The target is a toxin from Cyanophyceae, with the sequence: MSKEHRNVKLTLQAEEEFLEIYLYGKENWGKERAELFIIALYERFRLLCNNPEIGRKRDEFYPGCRSWIFENYVIFYQIKDTELEIIGVIHGSKDINLSR

The starting nanobody, numbered sequentially along its chain, is: QVQLVESGGGSVQAGGSLRLSCAASGQTDYIFSMGWFRQAPGKEREGVAALRILSGATYYADSVKGRFTVSLDNAKNTVYLQMNSLKPEDTALYYCAASRTIYRRYLGPENYDYWGQGTQVTVSA

In silico complex, binder last:
Amino acid sequence: MSKEHRNVKLTLQAEEEFLEIYLYGKENWGKERAELFIIALYERFRLLCNNPEIGRKRDEFYPGCRSWIFENYVIFYQIKDTELEIIGVIHGSKDINLSR
Amino acid sequence: QVQLVESGGGSVQAGGSLRLSCAASGQTDYIFSMGWFRQAPGKEREGVAALRILSGATYYADSVKGRFTVSLDNAKNTVYLQMNSLKPEDTALYYCAASRTIYRRYLGPENYDYWGQGTQVTVSA
């Protein structure tokens, strides 16, 4: 009998970023490729659920925040009891300025 | 391929409550949005409520805000619509819908890929 796994949960900000990634892909690569990319990104969230401590510690954003690189994006997340919370999905070409 | 099956419809007097259920089966791993729509005879299908699967964010038509609540049971792949303070104008065939994508216009039927057959809700004065 297996324990329940953590569920993927997105903050509202992360979900808006998830939406923007899809819309960008749809406009530039077409609907099919954009959907495949979103599925791949979601699958990376699921993989992080299985071994959430492999991400780089990023406590400067939030206590317990971690990051993981996927393609040209950086996934920011936080480990919770029953969920892996995705805090942001930010294109790696963007400067991430934490203090201000 | 995703199959959506609604249940919980019926007849109720004004002021009453009903809870609709929508069970999703098949290839549901990549459904990111679900919503409830309704269609009264002679009218166009209109969005009632929607839920983004990954954030839990919910959206409602102005005509049902405060009276209807959409929710999700991930363990059962089931979305619910709790309908309170029902009015005769809520009478319609209610459809569950699901999308493999996320769109800004959550109550637009054009954004949904999969549809159930509908469950009838009748509210008498």

All structures and binding effects here are model predictions, so experiments could show something different.

The first design is Phe32Leu+Ser55Asn. The nanobody's Phe32, in CDR1, rests against target Phe18, Ile38 and Tyr42, while Ser55, in CDR2, hydrogen-bonds to target Glu15 through both backbone and side chain. Predicted binding is far weaker, and the nanobody has no reliable placement. Leucine may underfill the ring's space, or asparagine may spoil the hydrogen-bond geometry.

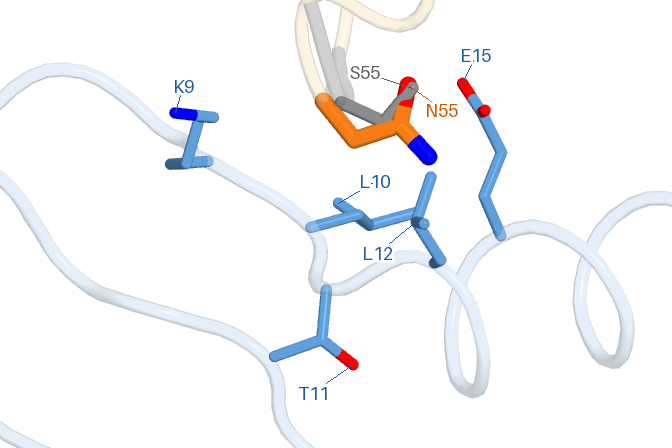
Ser55Asn is overlaid on the earlier pose near target Leu12 and Glu15, with the old side chain gray, the new one orange and target residues blue. Throughout, dashed lines are the polar contacts of just the one model drawn; the text goes by what most predictions agree on, which may be fewer bonds.

In Leu54Val+Ile102Arg, the original Leu54 pairs its backbone with target Leu10 and touches Leu10, Phe18 and Tyr42; Ile102, in CDR3, lies against target Glu15, Phe18 and Leu19. The design ranks worse. The nanobody adopts another pose, with Val54 on target Glu20 and Arg102 salt-bridged to target Glu17, perhaps because arginine suits the original, largely hydrophobic site poorly.

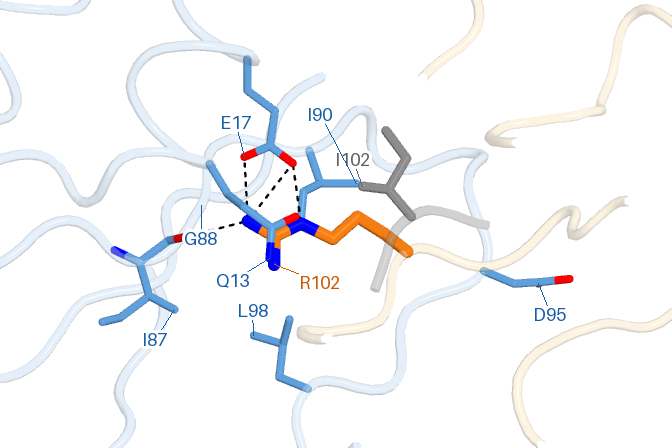
Ile102Arg is shown near target Gln13, Glu17 and Ile90, with the old binder overlaid on the new pose.

Ser55Leu+Thr101Met replaces the serine bonded to target Glu15 and a CDR3 threonine touching target Tyr22 and Glu35. Computed binding goes down. Leu55 reaches target Leu12 and keeps the backbone hydrogen bond, but loses the side-chain one. Met101 gains target Ile38 as the nanobody's Phe32 loses it. The added packing apparently fails to repay these losses.

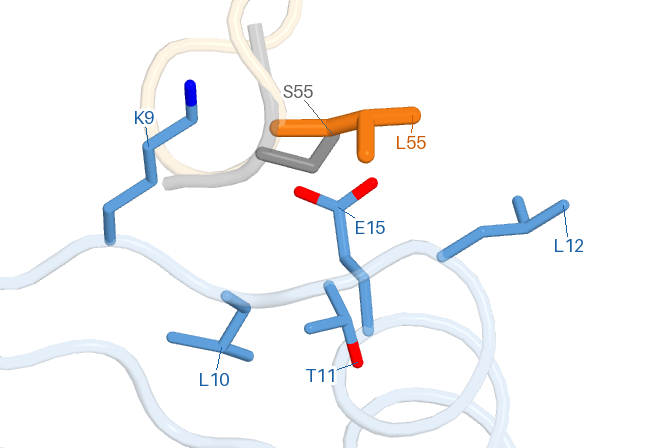
Ser55Leu appears beside target Leu12 and Glu15.

Ser55Arg+Asp113Trp changes the same serine and a CDR3 aspartate that grazes target Lys31. Predicted binding is greatly reduced, with no dependable pose. Arginine might seem a natural partner for target Glu15, but probably cannot reproduce serine's close fit; the tryptophan could also be responsible.

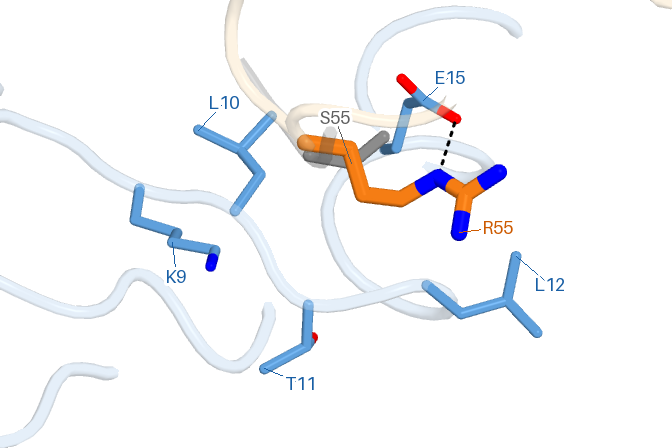
Ser55Arg is shown with target Lys9 through Leu12, and Glu15.

Tyr30Gln+Asp113Asn alters that aspartate along with CDR1's Tyr30, which lies across target Ile39, Tyr42 and Glu43 and hydrogen-bonds to the glutamate. It ranks far worse. No trustworthy pose emerges, but losing the broad aromatic surface seems the likelier cause.

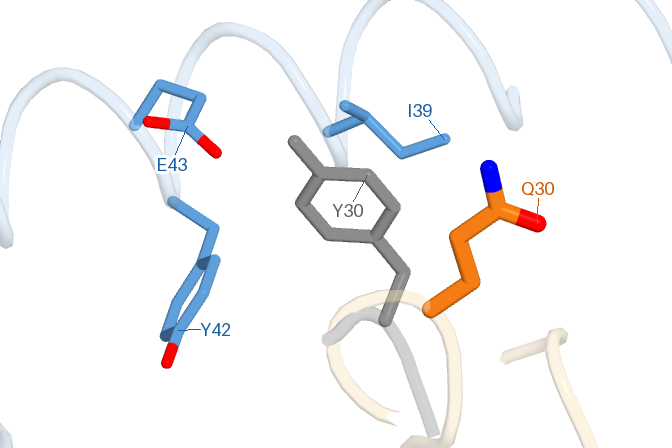
Tyr30Gln is superimposed on the earlier pose beside target Ile39, Tyr42 and Glu43.

Next, Leu54Tyr+Arg100Lys exchanges the leucine lying among target Leu10, Phe18 and Tyr42, and a CDR3 arginine that brushes target Ile39. Computed binding drops sharply, leaving the placement uncertain. Tyrosine may be too bulky here, though the lysine's share is unknown.

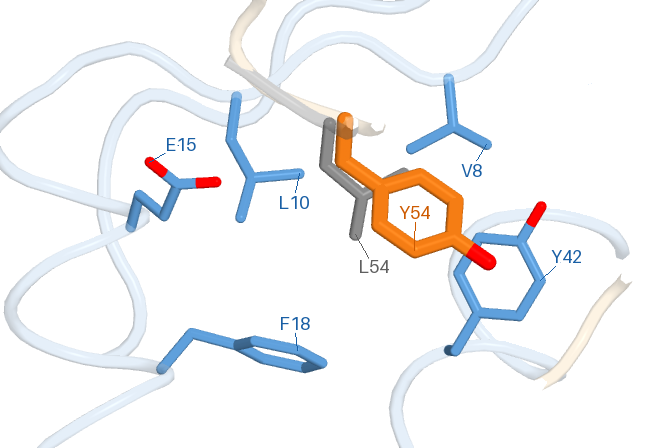
Leu54Tyr is overlaid on the earlier pose among target Leu10, Phe18 and Tyr42.

Tyr30Met+Leu54Phe changes the tyrosine and leucine that both contact target Tyr42. Predicted binding is much weaker, and there is no credible pose to inspect. Both replacements are hydrophobic, which suggests that shape, or the tyrosine's hydrogen bond, matters as well.

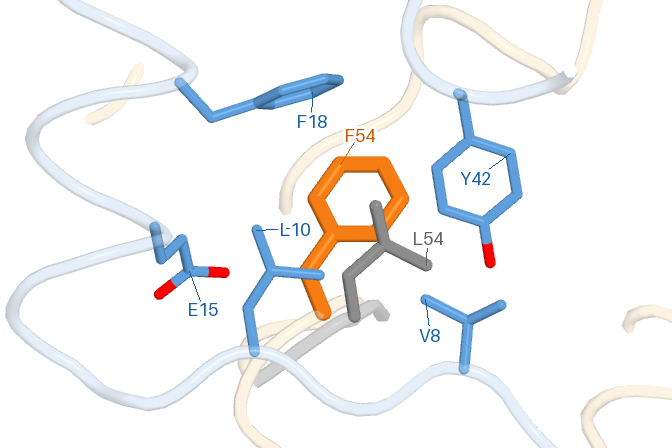
Leu54Phe appears with target Leu10, Phe18 and Tyr42.

In Asp29Leu+Tyr103Ser, the outgoing CDR1 aspartate only skims target Tyr42 and Arg46, while the CDR3 tyrosine leans on target Tyr22 and hydrogen-bonds to it. Predicted binding is improved, and this design replaces the start as the incumbent. Leu29 packs against target Tyr42 and Arg46, plausibly covering the ring and the arginine's aliphatic stem better than a carboxylate can. Ser103 merely grazes target Leu19, and the nanobody's Asp113 gains a salt bridge to target Lys31, albeit near the like-charged Glu35. Either mutation could account for the gain, and both are carried forward.

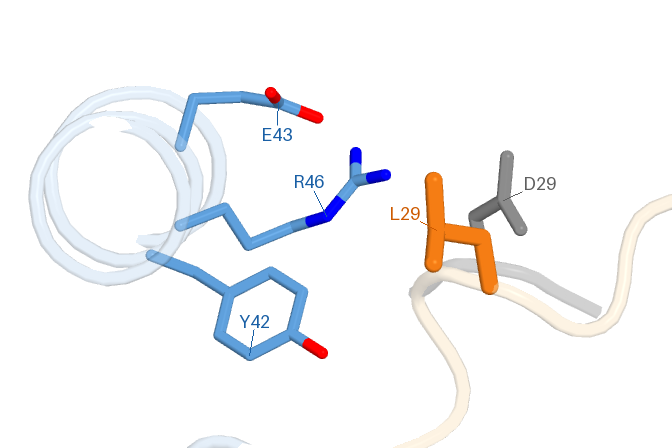
Asp29Leu is shown beside target Tyr42, Glu43 and Arg46.

Ala57Pro+Ile102Glu changes a CDR2 alanine in marginal contact with target Leu12, and the isoleucine on target Glu15, Phe18 and Leu19. Against the new incumbent it ranks far worse, without a reliable pose. Glutamate would bring negative charge to a hydrophobic patch bordered by acids, and proline may distort CDR2.

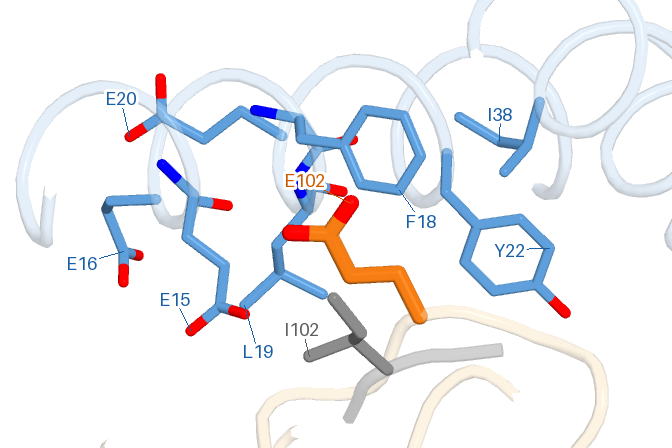
Ile102Glu is laid over the earlier pose near target Glu15, Phe18 and Leu19.

Leu54Met+Ile102Thr replaces that isoleucine and the leucine that, in this incumbent, touches target Leu10 and Tyr42. Predicted binding is reduced. Met54 keeps the backbone pairing and adds target Phe18, while Thr102 retains target Leu19 but trades Glu15 and Phe18 for Tyr22. A smaller, more polar residue at 102 may be the cost, or methionine's flexibility may be.

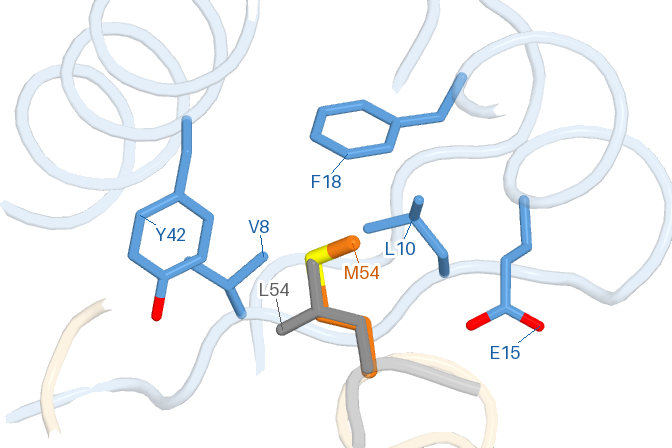
Leu54Met sits among target Leu10, Phe18 and Tyr42.

Thr101Ile+Asp113Ala swaps out the threonine on target Tyr22 and Glu35, and the aspartate bridging to target Lys31. Computed binding is essentially unchanged, so the incumbent stays. Ile101 touches target Tyr22 and Ile38, and Ala113 makes no lasting contact. Losing the salt bridge may be offset by relief of the repulsion from target Glu35.

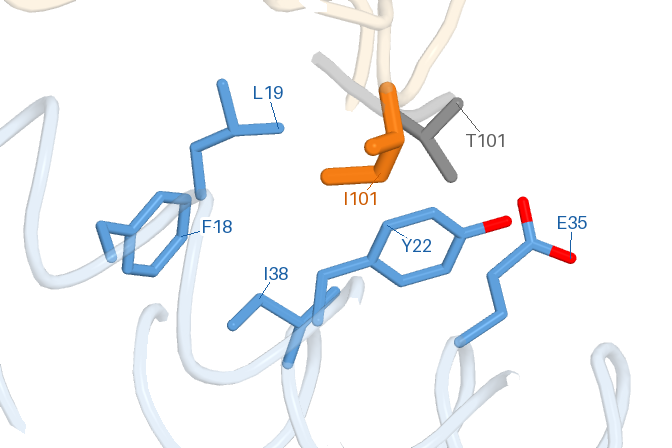
Thr101Ile is shown with target Tyr22, Glu35 and Ile38.

Ser55Thr+Arg104Phe alters the serine at target Glu15 and a CDR3 arginine that lies on target Leu19 and forms salt bridges with Glu16 and Glu20. The design ranks much worse and cannot be placed with confidence. Threonine keeps a hydroxyl, but its methyl may crowd the site, while phenylalanine gives up charge complementarity.

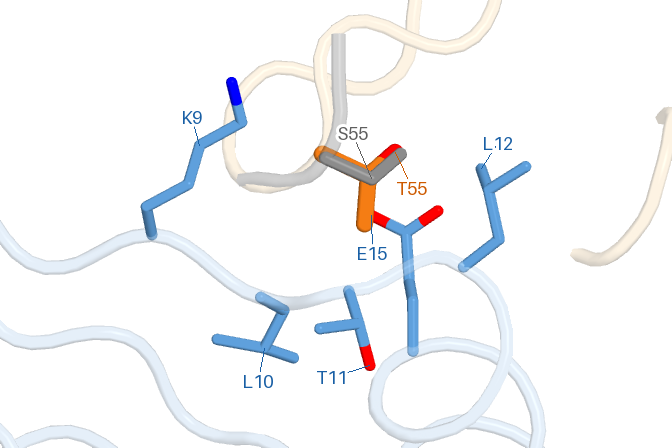
Ser55Thr is superimposed on the earlier pose near target Leu12 and Glu15.

With Leu54Trp+Thr101Ser, the residues replaced are the leucine against target Leu10 and Tyr42 and the threonine against target Tyr22 and Glu35. Computed binding goes down steeply, and the pose is unresolved. The indole's bulk is a plausible cause, though serine also removes some packing surface.

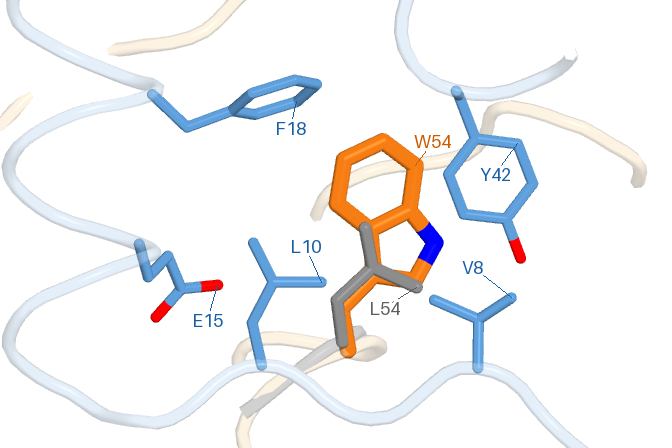
Leu54Trp appears beside target Leu10, Phe18 and Tyr42.

Phe32Glu+Thr101Ile changes that threonine and the ring nestled among target Phe18, Ile38 and Tyr42. Predicted binding is far weaker, with no convincing pose. Since Thr101Ile is tolerated alongside Asp113Ala, suspicion falls on burying a glutamate in the hydrophobic cluster.

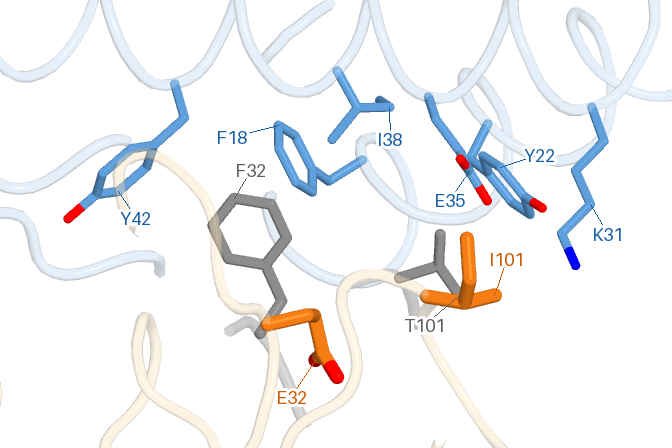
Phe32Glu+Thr101Ile is shown with target Phe18, Tyr22, Ile38 and Tyr42.

Ile102Pro+Gly108Asp replaces the isoleucine on target Glu15, Phe18 and Leu19, and a CDR3 glycine with no persistent target contact. It ranks about level with the incumbent and is not kept. Pro102 meets target Phe18, Leu19, Tyr22 and Ile38, while Asp108 remains uninvolved. Proline's nonpolar ring seems an adequate substitute for isoleucine.

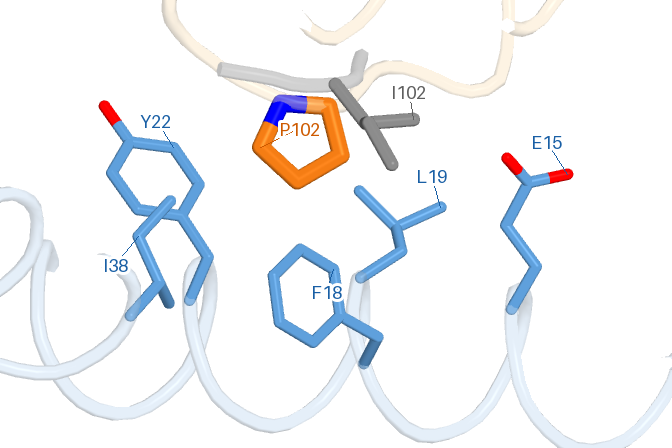
Ile102Pro lies near target Phe18, Leu19, Tyr22 and Ile38.

Thr101Pro+Ile102Pro combines the same mutation at 102 with one at the neighboring threonine, which touches target Tyr22 and Glu35. The pair is predicted to stabilize the complex, and this design becomes the incumbent. Pro101 rests on target Tyr22, and Pro102 on target Glu15 and Phe18. The nanobody's Arg100 now packs against target Ile39, while its Arg104 loses the salt bridge to target Glu16. Consecutive prolines may hold CDR3 in a shape suited to binding, something the contacts alone cannot establish.

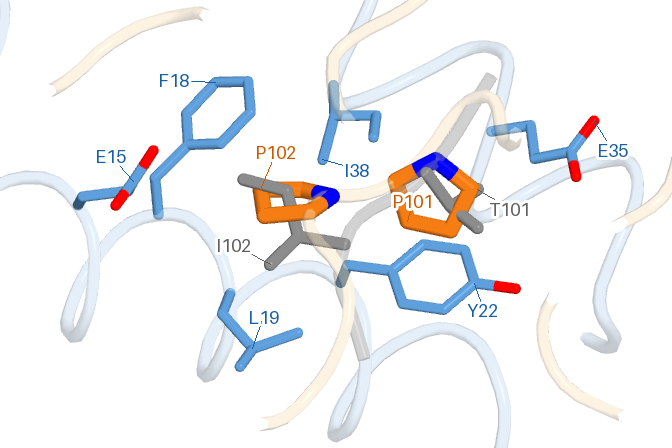
Thr101Pro+Ile102Pro appears with target Glu15, Phe18 and Tyr22.

Phe32Tyr+Leu54Trp enlarges the phenylalanine and leucine that share target Phe18 and Tyr42. Predicted binding is greatly reduced. Trp54 keeps the leucine's contacts and reaches target Phe45, and Pro102 spreads onto target Leu19, Tyr22 and Ile38. However, Tyr32 loses target Tyr42, Ser55 loses its backbone hydrogen bond to target Glu15, and Arg100 stops packing against target Glu35 and Ile39. The extra bulk probably shifts the nanobody out of its close fit.

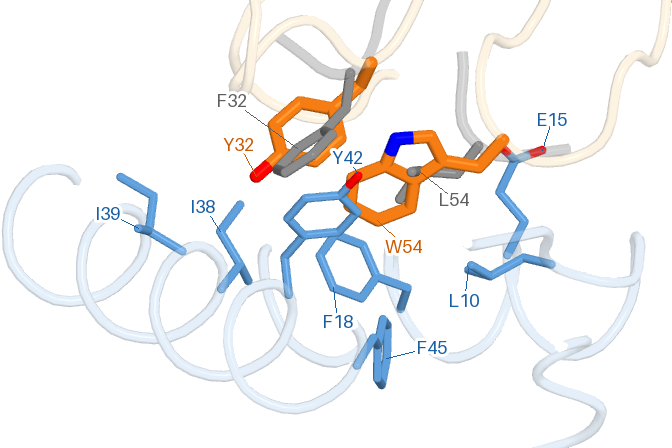
Phe32Tyr+Leu54Trp is shown among target Leu10, Phe18, Tyr42 and Phe45.

The best design overall carries Asp29Leu+Thr101Pro+Ile102Pro+Tyr103Ser, ranks far better than the start, and has a confidently predicted interface. Its sequence is: QVQLVESGGGSVQAGGSLRLSCAASGQTLYIFSMGWFRQAPGKEREGVAALRILSGATYYADSVKGRFTVSLDNAKNTVYLQMNSLKPEDTALYYCAASRPPSRRYLGPENYDYWGQGTQVTVSA

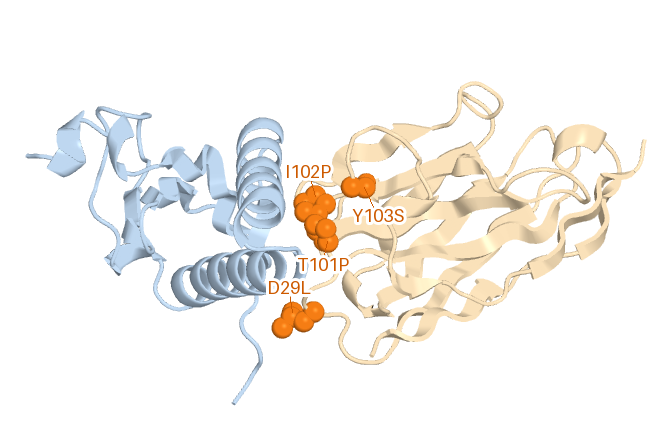
The whole final complex shows the target in pale blue, the nanobody in pale orange and the mutated side chains as orange spheres.

The predictions favor a binder that fits closely over the target's hydrophobic surface of Leu10, Phe18, Ile38, Ile39 and Tyr42. On the nanobody, that means aromatic Tyr30 and Phe32, a medium-sized Leu54 whose backbone pairs with target Leu10, and probably a nonpolar Leu29 at the edge. In CDR3, they favor compact, rigid prolines together at 101 and 102, and 103 need not be aromatic.

Around this core, the favored designs answer the target's acids: small Ser55 hydrogen-bonds to target Glu15, Arg52 forms salt bridges with target Glu15 and Glu16, and Arg100 pairs with target Glu35 in the best design. There Arg104 lies along target Leu19 and Leu23, while the bridge from Asp113 to target Lys31 looks dispensable. Because mutations always come in pairs here, individual blame is an inference, but the predictions argue against aromatic bulk at 54, larger residues at 55, charged or polar side chains at 102, and removing the rings at 30 or 32.